# Changing a nanobody's interface with the accessory protein TnpB

The target was the IS66 family insertion sequence element accessory protein TnpB from Pseudomonadota: MFRLGADLKVYLHREPINFRAGINSLAVLVQETMELDPFAPAVFAFCNRRRDRMKLLFFDRSGFVMVLKRLTEDRFRWPR

The starting nanobody, numbered sequentially rather than by an antibody scheme, was: QVQLQESGGGLVMTGGSLRLSCAVSGRSIDDLIIAWFRQAPGKEREFVSGMIPSLEISYSADSVKDRFTISRDKTKNTVYLQMNSLKPEDTAVYYCAARILKEYIIRTSPSAYDYWGQGTQVTVSS

Modelled complex:
């Protein structure tokens, strides 16, 4: 949960991931591959190879939260 | 060059619903960050809800987050604000605003947005 009135920062993991990855694996990717603090007040976004599924990871003071989003008829436009 | 056109405002009773539309021309919404702001009489323009349409990532002010939902339709190049459980305090002129997507940050300051619609009035009566 982010503070009221603050901007929302979103960091994208460039490469697709294996969607069997759980919270701990995603937090490791944030720290090791993205070189960012997984506890920072930001949202970390990951996608599959097809660009039709996305996982969001963030820390809300009580723990890590992972949200899965799937497009049914479209694909995310993911930067390279 | 980006042009924004709001529609869907009107008069509604407390507890009612409205859906606002922001039709975008000149650029694909996938190239933009789009946000809704509102301005009540005598008050400054304030952030309501914003979106990175290319990722469908959205962010709403705490005062509306349980009642308002921002969404998009890429084929119509349009962003929507679904407003449920409306209260008299929601009465305002609602504006859609856009900025070119360069960083993945949904800004809450009106000064961060370069393109603005003309606004649509929402009035919630008791």
């Amino acid at each position: 949960m982010f503070r009221l009135g603050a901007d929302l920062k979103v960091y994208l993991h460039r490469e697709p991931i294996n969607f069997r990855a759980g919270i701990n694996s995603l937090a490791v990717l944030v720290q090791e591959t993205m070189e960012l603090d997984p506890f920072a007040p930001a949202v970390f976004a990951f996608c599959n190879r097809r660009r039709d599924r996305m996982k969001l990871l963030f820390f809300d003071r009580s723990g890590f939260v992972m949200v899965l989003k799937r497009l049914t008829e479209d694909r995310f436009r993911w930067p390279r | 060059q980006v042009q924004l056109q709001e529609s869907g405002g009107g008069l509604v009773m407390t507890g009612g619903s409205l859906r606002l539309s922001c039709a975008v021309s000149g650029r694909s919404i996938d190239d933009l960050i789009i946000a809704w702001f509102r301005q009540a009489p005598g008050k400054e323009r304030e952030f309501v809800s914003g979106m990175i349409p290319s990722l469908e990532i959205s962010y709403s002010a705490d005062s509306v987050k349980d009642r308002f939902t921002i969404s998009r339709d890429k084929t119509k190049n349009t962003v929507y604000l679904q407003m449920n459980s409306l209260k008299p305090e929601d009465t305002a002129v609602y504006y859609c605003a856009a900025r070119i997507l360069k960083e993945y940050i949904i800004r809450t300051s009106p000064s961060a947005y370069d393109y603005w619609g003309q606004g649509t009035q929402v009035t919630v009566s008791s």

All structures and effects on binding were computed with a model, not measured.

## CDR2 and the target's strands

The first round tried L55F+I57V in CDR2, where L55 lay against target L12 and W78, and I57 against target V10, M54 and L56. The variant underperformed badly in silico. F55 added target M54, but V57 kept only L56. The shorter valine probably left this hydrophobic patch underfilled, though the phenylalanine may also have fitted poorly.

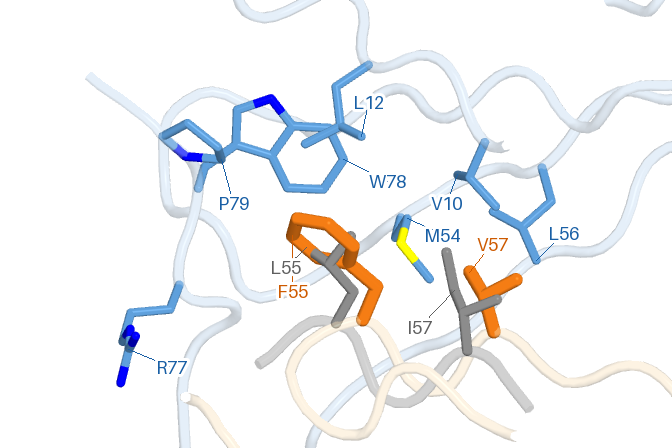
L55F+I57V near target V10, L12, M54, L56 and W78, with old side chains gray, new ones orange and target residues blue. The close-ups each come from a single predicted structure, whose polar contacts are dashed; the discussion ignores those that don't recur across predictions.

Next came Y59R+T108S. Y59 rested on target A6 and L8 and hydrogen-bonded to the A6 backbone, while T108, in CDR3, bonded to target G5 and D7. The result was expected to be a weaker binder. R59 preserved the tyrosine's contacts, but S108 traded G5 for A6, and binder I105 slipped off target D7. Those shifts may have cost something.

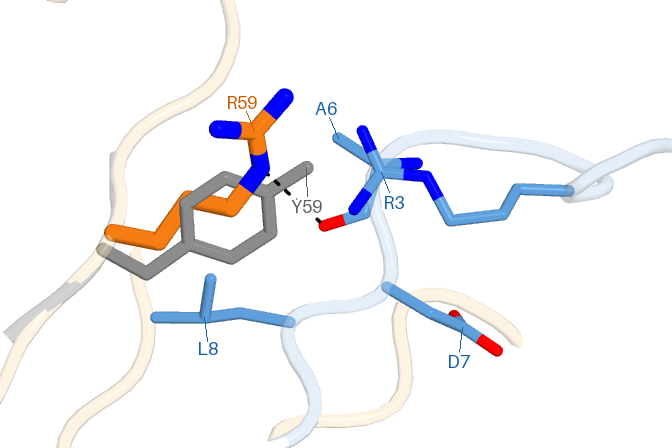
Y59R beside target A6, D7 and L8.

Round 3 made E56D+S58T. E56 formed a salt bridge and a backbone hydrogen bond with target K69, and S58 only grazed target L8. Predicted binding was essentially unchanged, so the starting design remained the parent sequence. The shorter acid still reached K69, and threonine was as peripheral as serine.

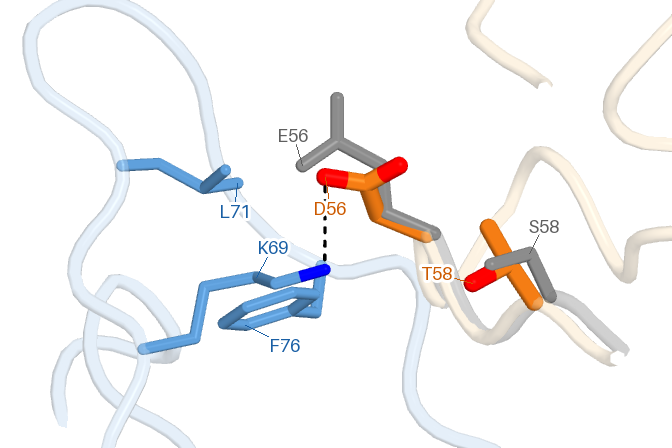
E56D+S58T with target K69, L71 and F76.

## The CDR3 strand and the loops alongside

In round 4, D30Y+Y104G replaced a CDR1 residue whose backbone bonded to target R77 and a CDR3 tyrosine that paired backbones with target V10 while covering V10, L12 and P79. The pair fell far below the parent sequence in silico, and no reliable complex emerged. Glycine removes the ring and loosens the backbone, a plausible cause that could not be separated from D30Y.

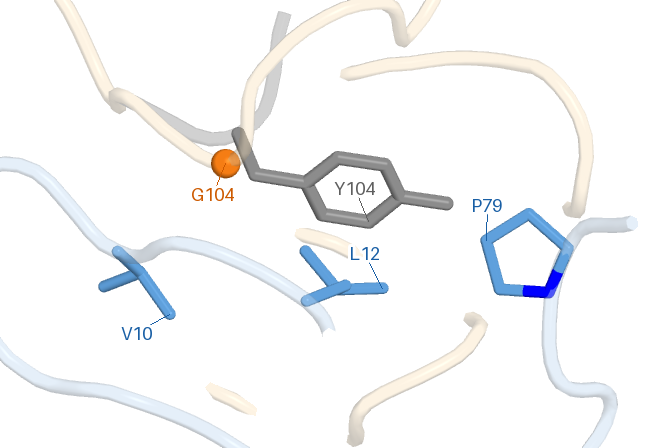
Y104G with target V10, L12 and P79.

E56Y+Y59R then altered the acid facing target K69 and the tyrosine over target A6 and L8. This variant outperformed the parent sequence in silico and replaced it. Y56 nestled against target M1, L71, D74 and F76, hydrogen-bonded to D74 and paired backbones with F2. R59 formed a salt bridge with target D7, and binder D30 took over from D31 in bridging to target R77. An aromatic ring probably suited the L71 and F76 surface better than an acid, although the changes were not tested singly.

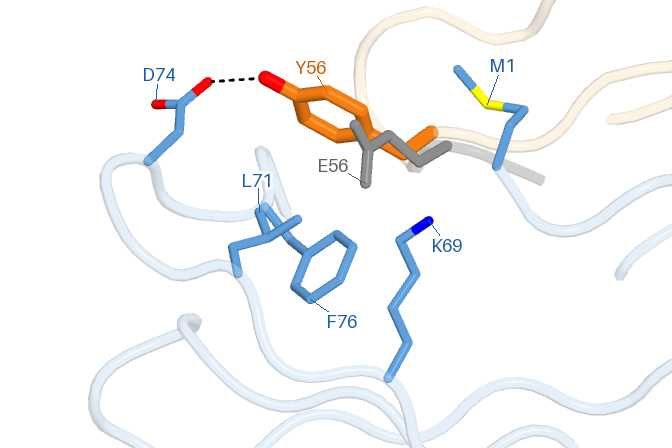
E56Y among target M1, K69, L71, D74 and F76.

Round 6 introduced I57P+E103D. I57 now touched target F2, L4, M54 and L56, and E103 made a salt bridge with target K9. A much weaker binder was expected, and its placement was uncertain. Proline may have distorted CDR2, and aspartate may have fallen short of K9.

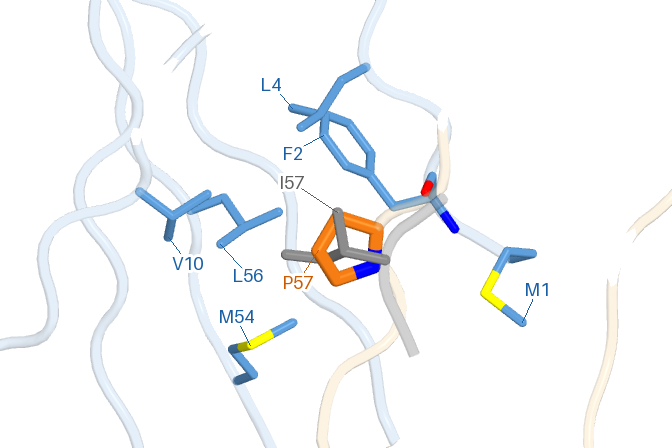
I57P, laid onto the earlier design's pose, near target F2, L4, M54 and L56.

S54Y+Y104N changed residues that paired backbones with the target, S54 at R77 and Y104 at V10, where its ring also met L12. The design underperformed by a wide margin in silico, without settling into a trustworthy pose. Asparagine would cover that hydrophobic surface poorly, and tyrosine might crowd R77.

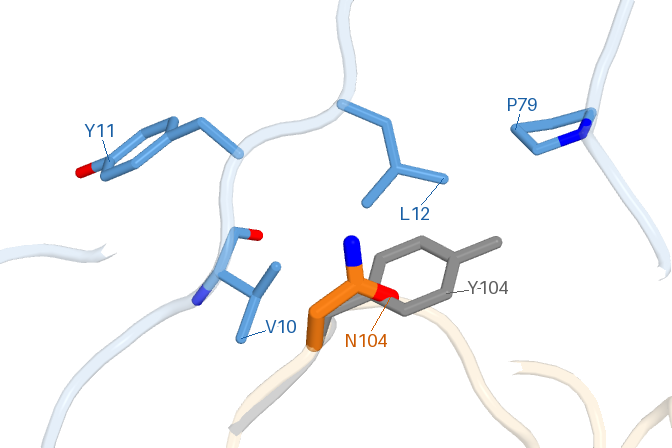
Y104N, overlaid on the earlier pose, with target V10, L12 and P79.

Round 8, Y56N+Y104W, swapped the tyrosine by target L71, D74 and F76 and the one over target V10 and L12. It was expected to bind far more weakly, and the model could not place it with confidence. Losing the ring at 56 could explain this alone, so whether tryptophan fits at 104 stayed open.

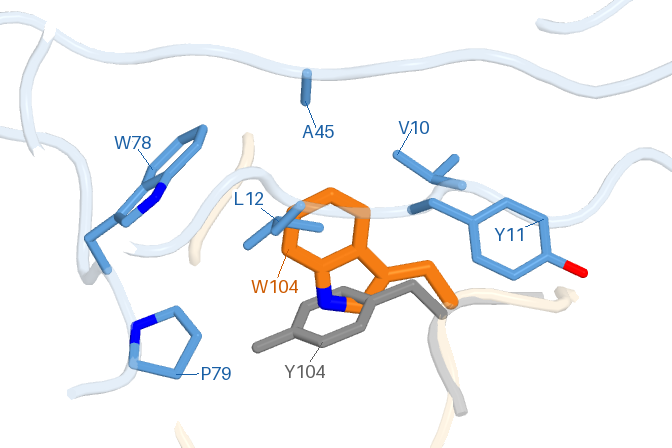
Y104W, superimposed on the earlier pose, near target V10, L12, W78 and P79.

## Around target D7 and the L71 patch

Round 9 combined R59Y+I105Q. R59 touched target A6 and bridged to D7, while I105 lay across target D7, L8 and K9. The variant was expected to be a stronger binder and became the parent sequence, now carrying E56Y+I105Q relative to the start. Y59 recovered its contacts with A6 and L8, Q105 hydrogen-bonded to D7, and binder Y104 regained target P79. Glutamine plausibly suited the charged D7 and K9 better than isoleucine, but the restored tyrosine may share the credit.

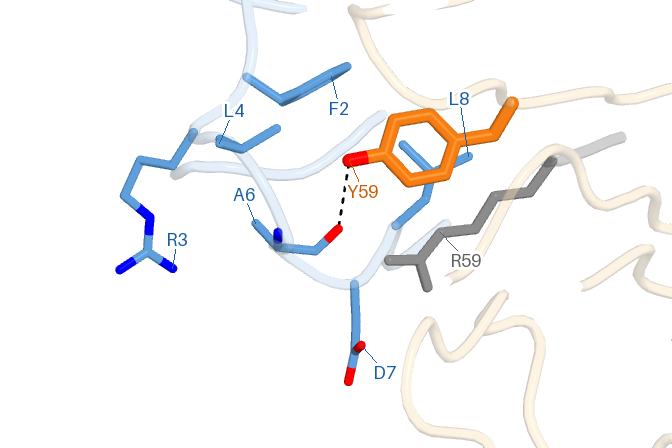
R59Y near target A6, D7 and L8.

In this parent sequence, Y56 sat against target K69, L71, D74 and F76, bonding to K69 through its backbone and to D74 through its hydroxyl. Round 10, Y56V+Y59H, replaced both it and the tyrosine on target A6 and L8. In silico, the design underperformed heavily. V56 lost D74, and H59 kept its backbone bond to A6 but no longer rested on it. Both side chains were probably too small.

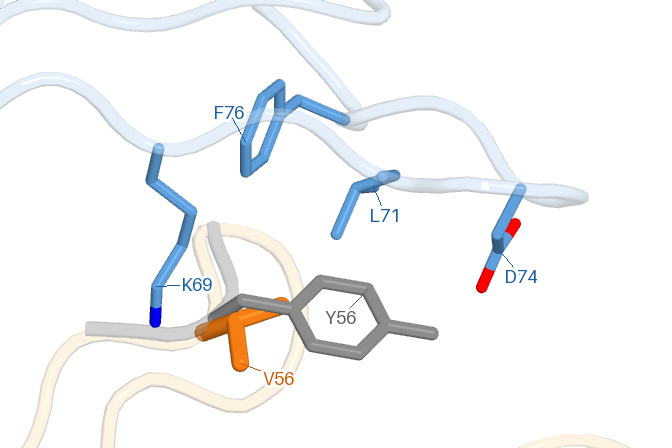
Y56V facing target K69, L71, D74 and F76.

Y56D+A112G changed the same tyrosine at 56, along with a CDR3 alanine that had no lasting target contact. The expectation was a far weaker binder. D56 formed a salt bridge with target K69 but gave up L71, D74 and F76, and G112 stayed clear of the target. Charge pairing apparently could not replace the ring's packing, though glycine might also have loosened CDR3.

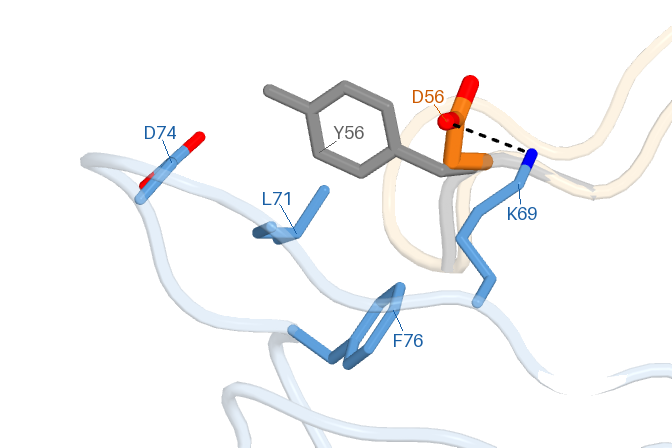
Y56D with target K69, L71, D74 and F76.

## Target R77 and the flanking contacts

Round 12 tested S54V+R107K, where S54 paired backbones with target R77 and R107 formed a salt bridge with target D7. It substantially underperformed the parent sequence in silico. V54 touched R77 without the backbone bond, K107 made no stable contact, and binder Y59 lost its grip on target L8 and the A6 backbone. Keeping the positive charge did not preserve the bridge, perhaps because lysine lacks arginine's reach and broad bonding group.

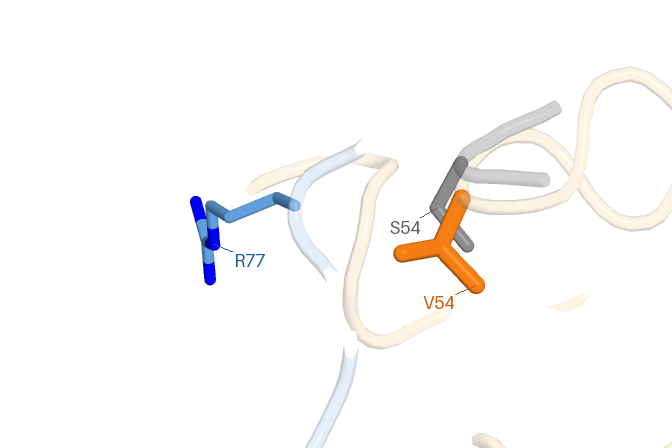
S54V beside target R77.

S54R+Y56H followed, changing the serine at target R77 and the tyrosine bonded to target D74. This too was expected to be a much weaker binder. R54 bonded to the R77 backbone but brought like charges together, while H56 kept target K69, L71 and F76 and missed D74. Repulsion and the smaller ring were both likely costs.

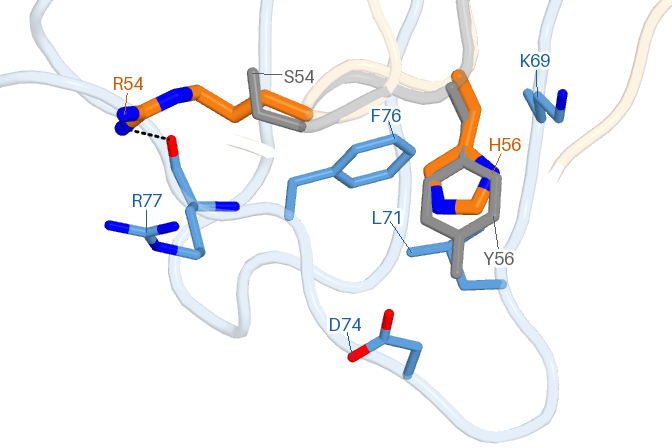
S54R+Y56H with target K69, L71, D74, F76 and R77.

Round 14, Y56E+Y59L, took the rings off the target's L71 and F76 patch and its A6 and L8 surface. The variant trailed the parent sequence by a long way in silico. E56 kept target L71 and the backbone bond to K69 but formed no salt bridge, and L59 lay on target D7 and L8, losing A6. Binder S54 and Q105 also lost their hydrogen bonds, suggesting a wider loosening.

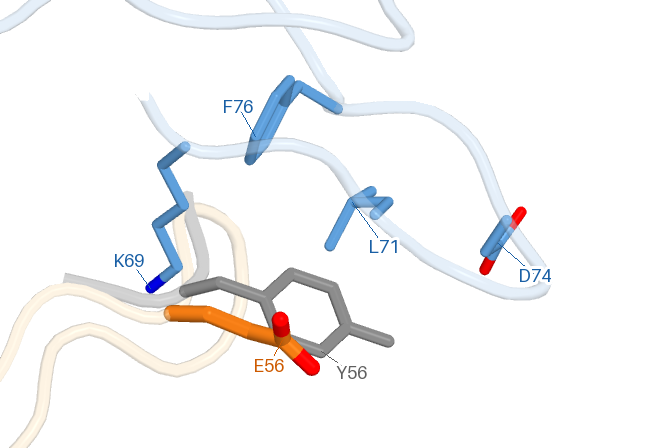
Y56E near target K69, L71, D74 and F76.

With I106L+R107N, attention returned to CDR3, where I106 packed and paired backbones with target L8 and R107 bridged to target D7. A weaker binder was expected. L106 retained the L8 contacts, whereas N107 offered D7 only a neutral hydrogen bond. The missing charge pair was the likelier cause.

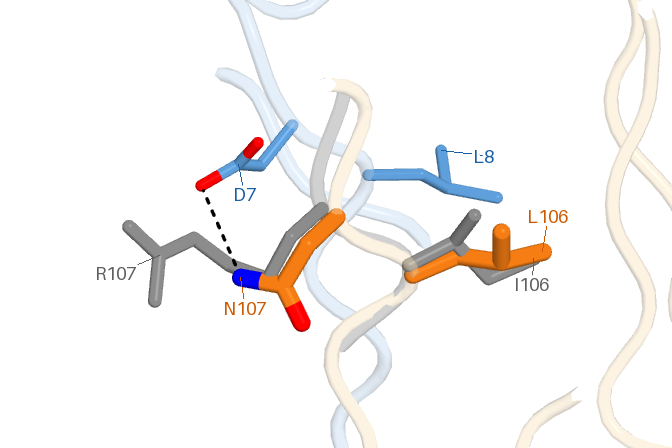
I106L+R107N against target D7 and L8.

Round 16 made I52L+Y56F. I52, in CDR2, only brushed target V10, and Y56 donated its hydroxyl bond to target D74. The design underperformed in silico. L52 moved against V10 and F56 kept all the ring's packing, but the D74 bond vanished, as did that from binder Q105 to target D7. The hydroxyl therefore seemed useful, although I52L may have contributed.

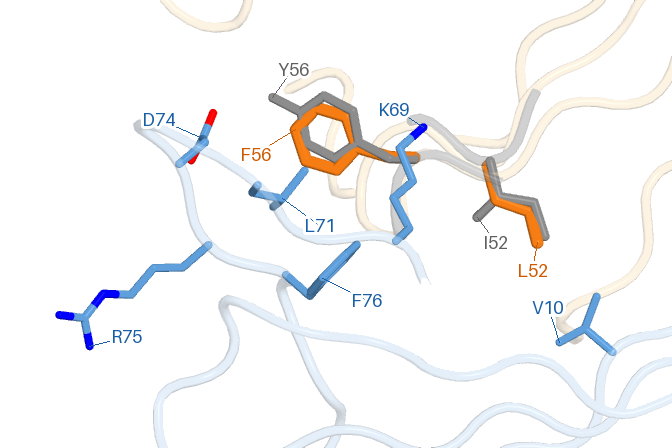
I52L+Y56F with target V10, K69, L71, D74 and F76.

## What this target wants from a binder

The best design came from round 9 and carried E56Y+I105Q. Its interface was modelled with confidence, and it was expected to be a far stronger binder than the start: QVQLQESGGGLVMTGGSLRLSCAVSGRSIDDLIIAWFRQAPGKEREFVSGMIPSLYISYSADSVKDRFTISRDKTKNTVYLQMNSLKPEDTAVYYCAARILKEYQIRTSPSAYDYWGQGTQVTVSS

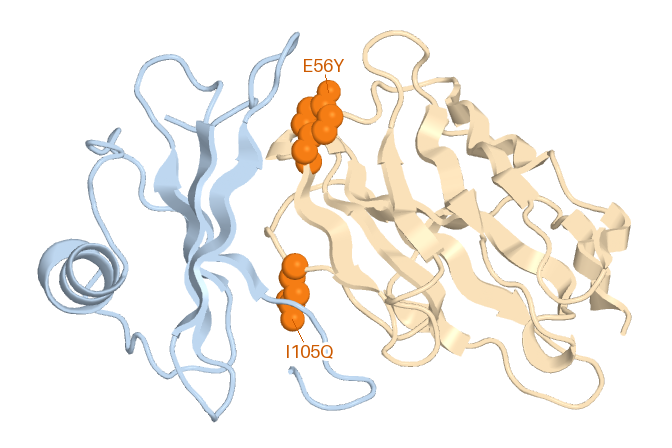
The final complex, with the target pale blue, the binder pale orange and side chains that differ from the start as orange spheres.

The predictions favored tyrosine at binder position 56, with its ring on target L71 and F76 and its hydroxyl at D74. Around it, they favored hydrophobic L55 and I57 against the target's strands, Y59 over target A6 and L8, and a small S54 pairing backbones with target R77, which binder D30 met with an opposite charge.

In CDR3, they favored Y104 and I106 pairing backbones with target V10 and L8 while covering nearby hydrophobic side chains, and Q105, R107 and T108 engaging target D7.

Since every change came with a partner, individual effects remain inferences. With that caveat, the predictions argued against smaller or acidic residues at binder position 56, bulk or positive charge at 54, valine or proline at 57, and giving up the ring at 104 or the arginine at 107.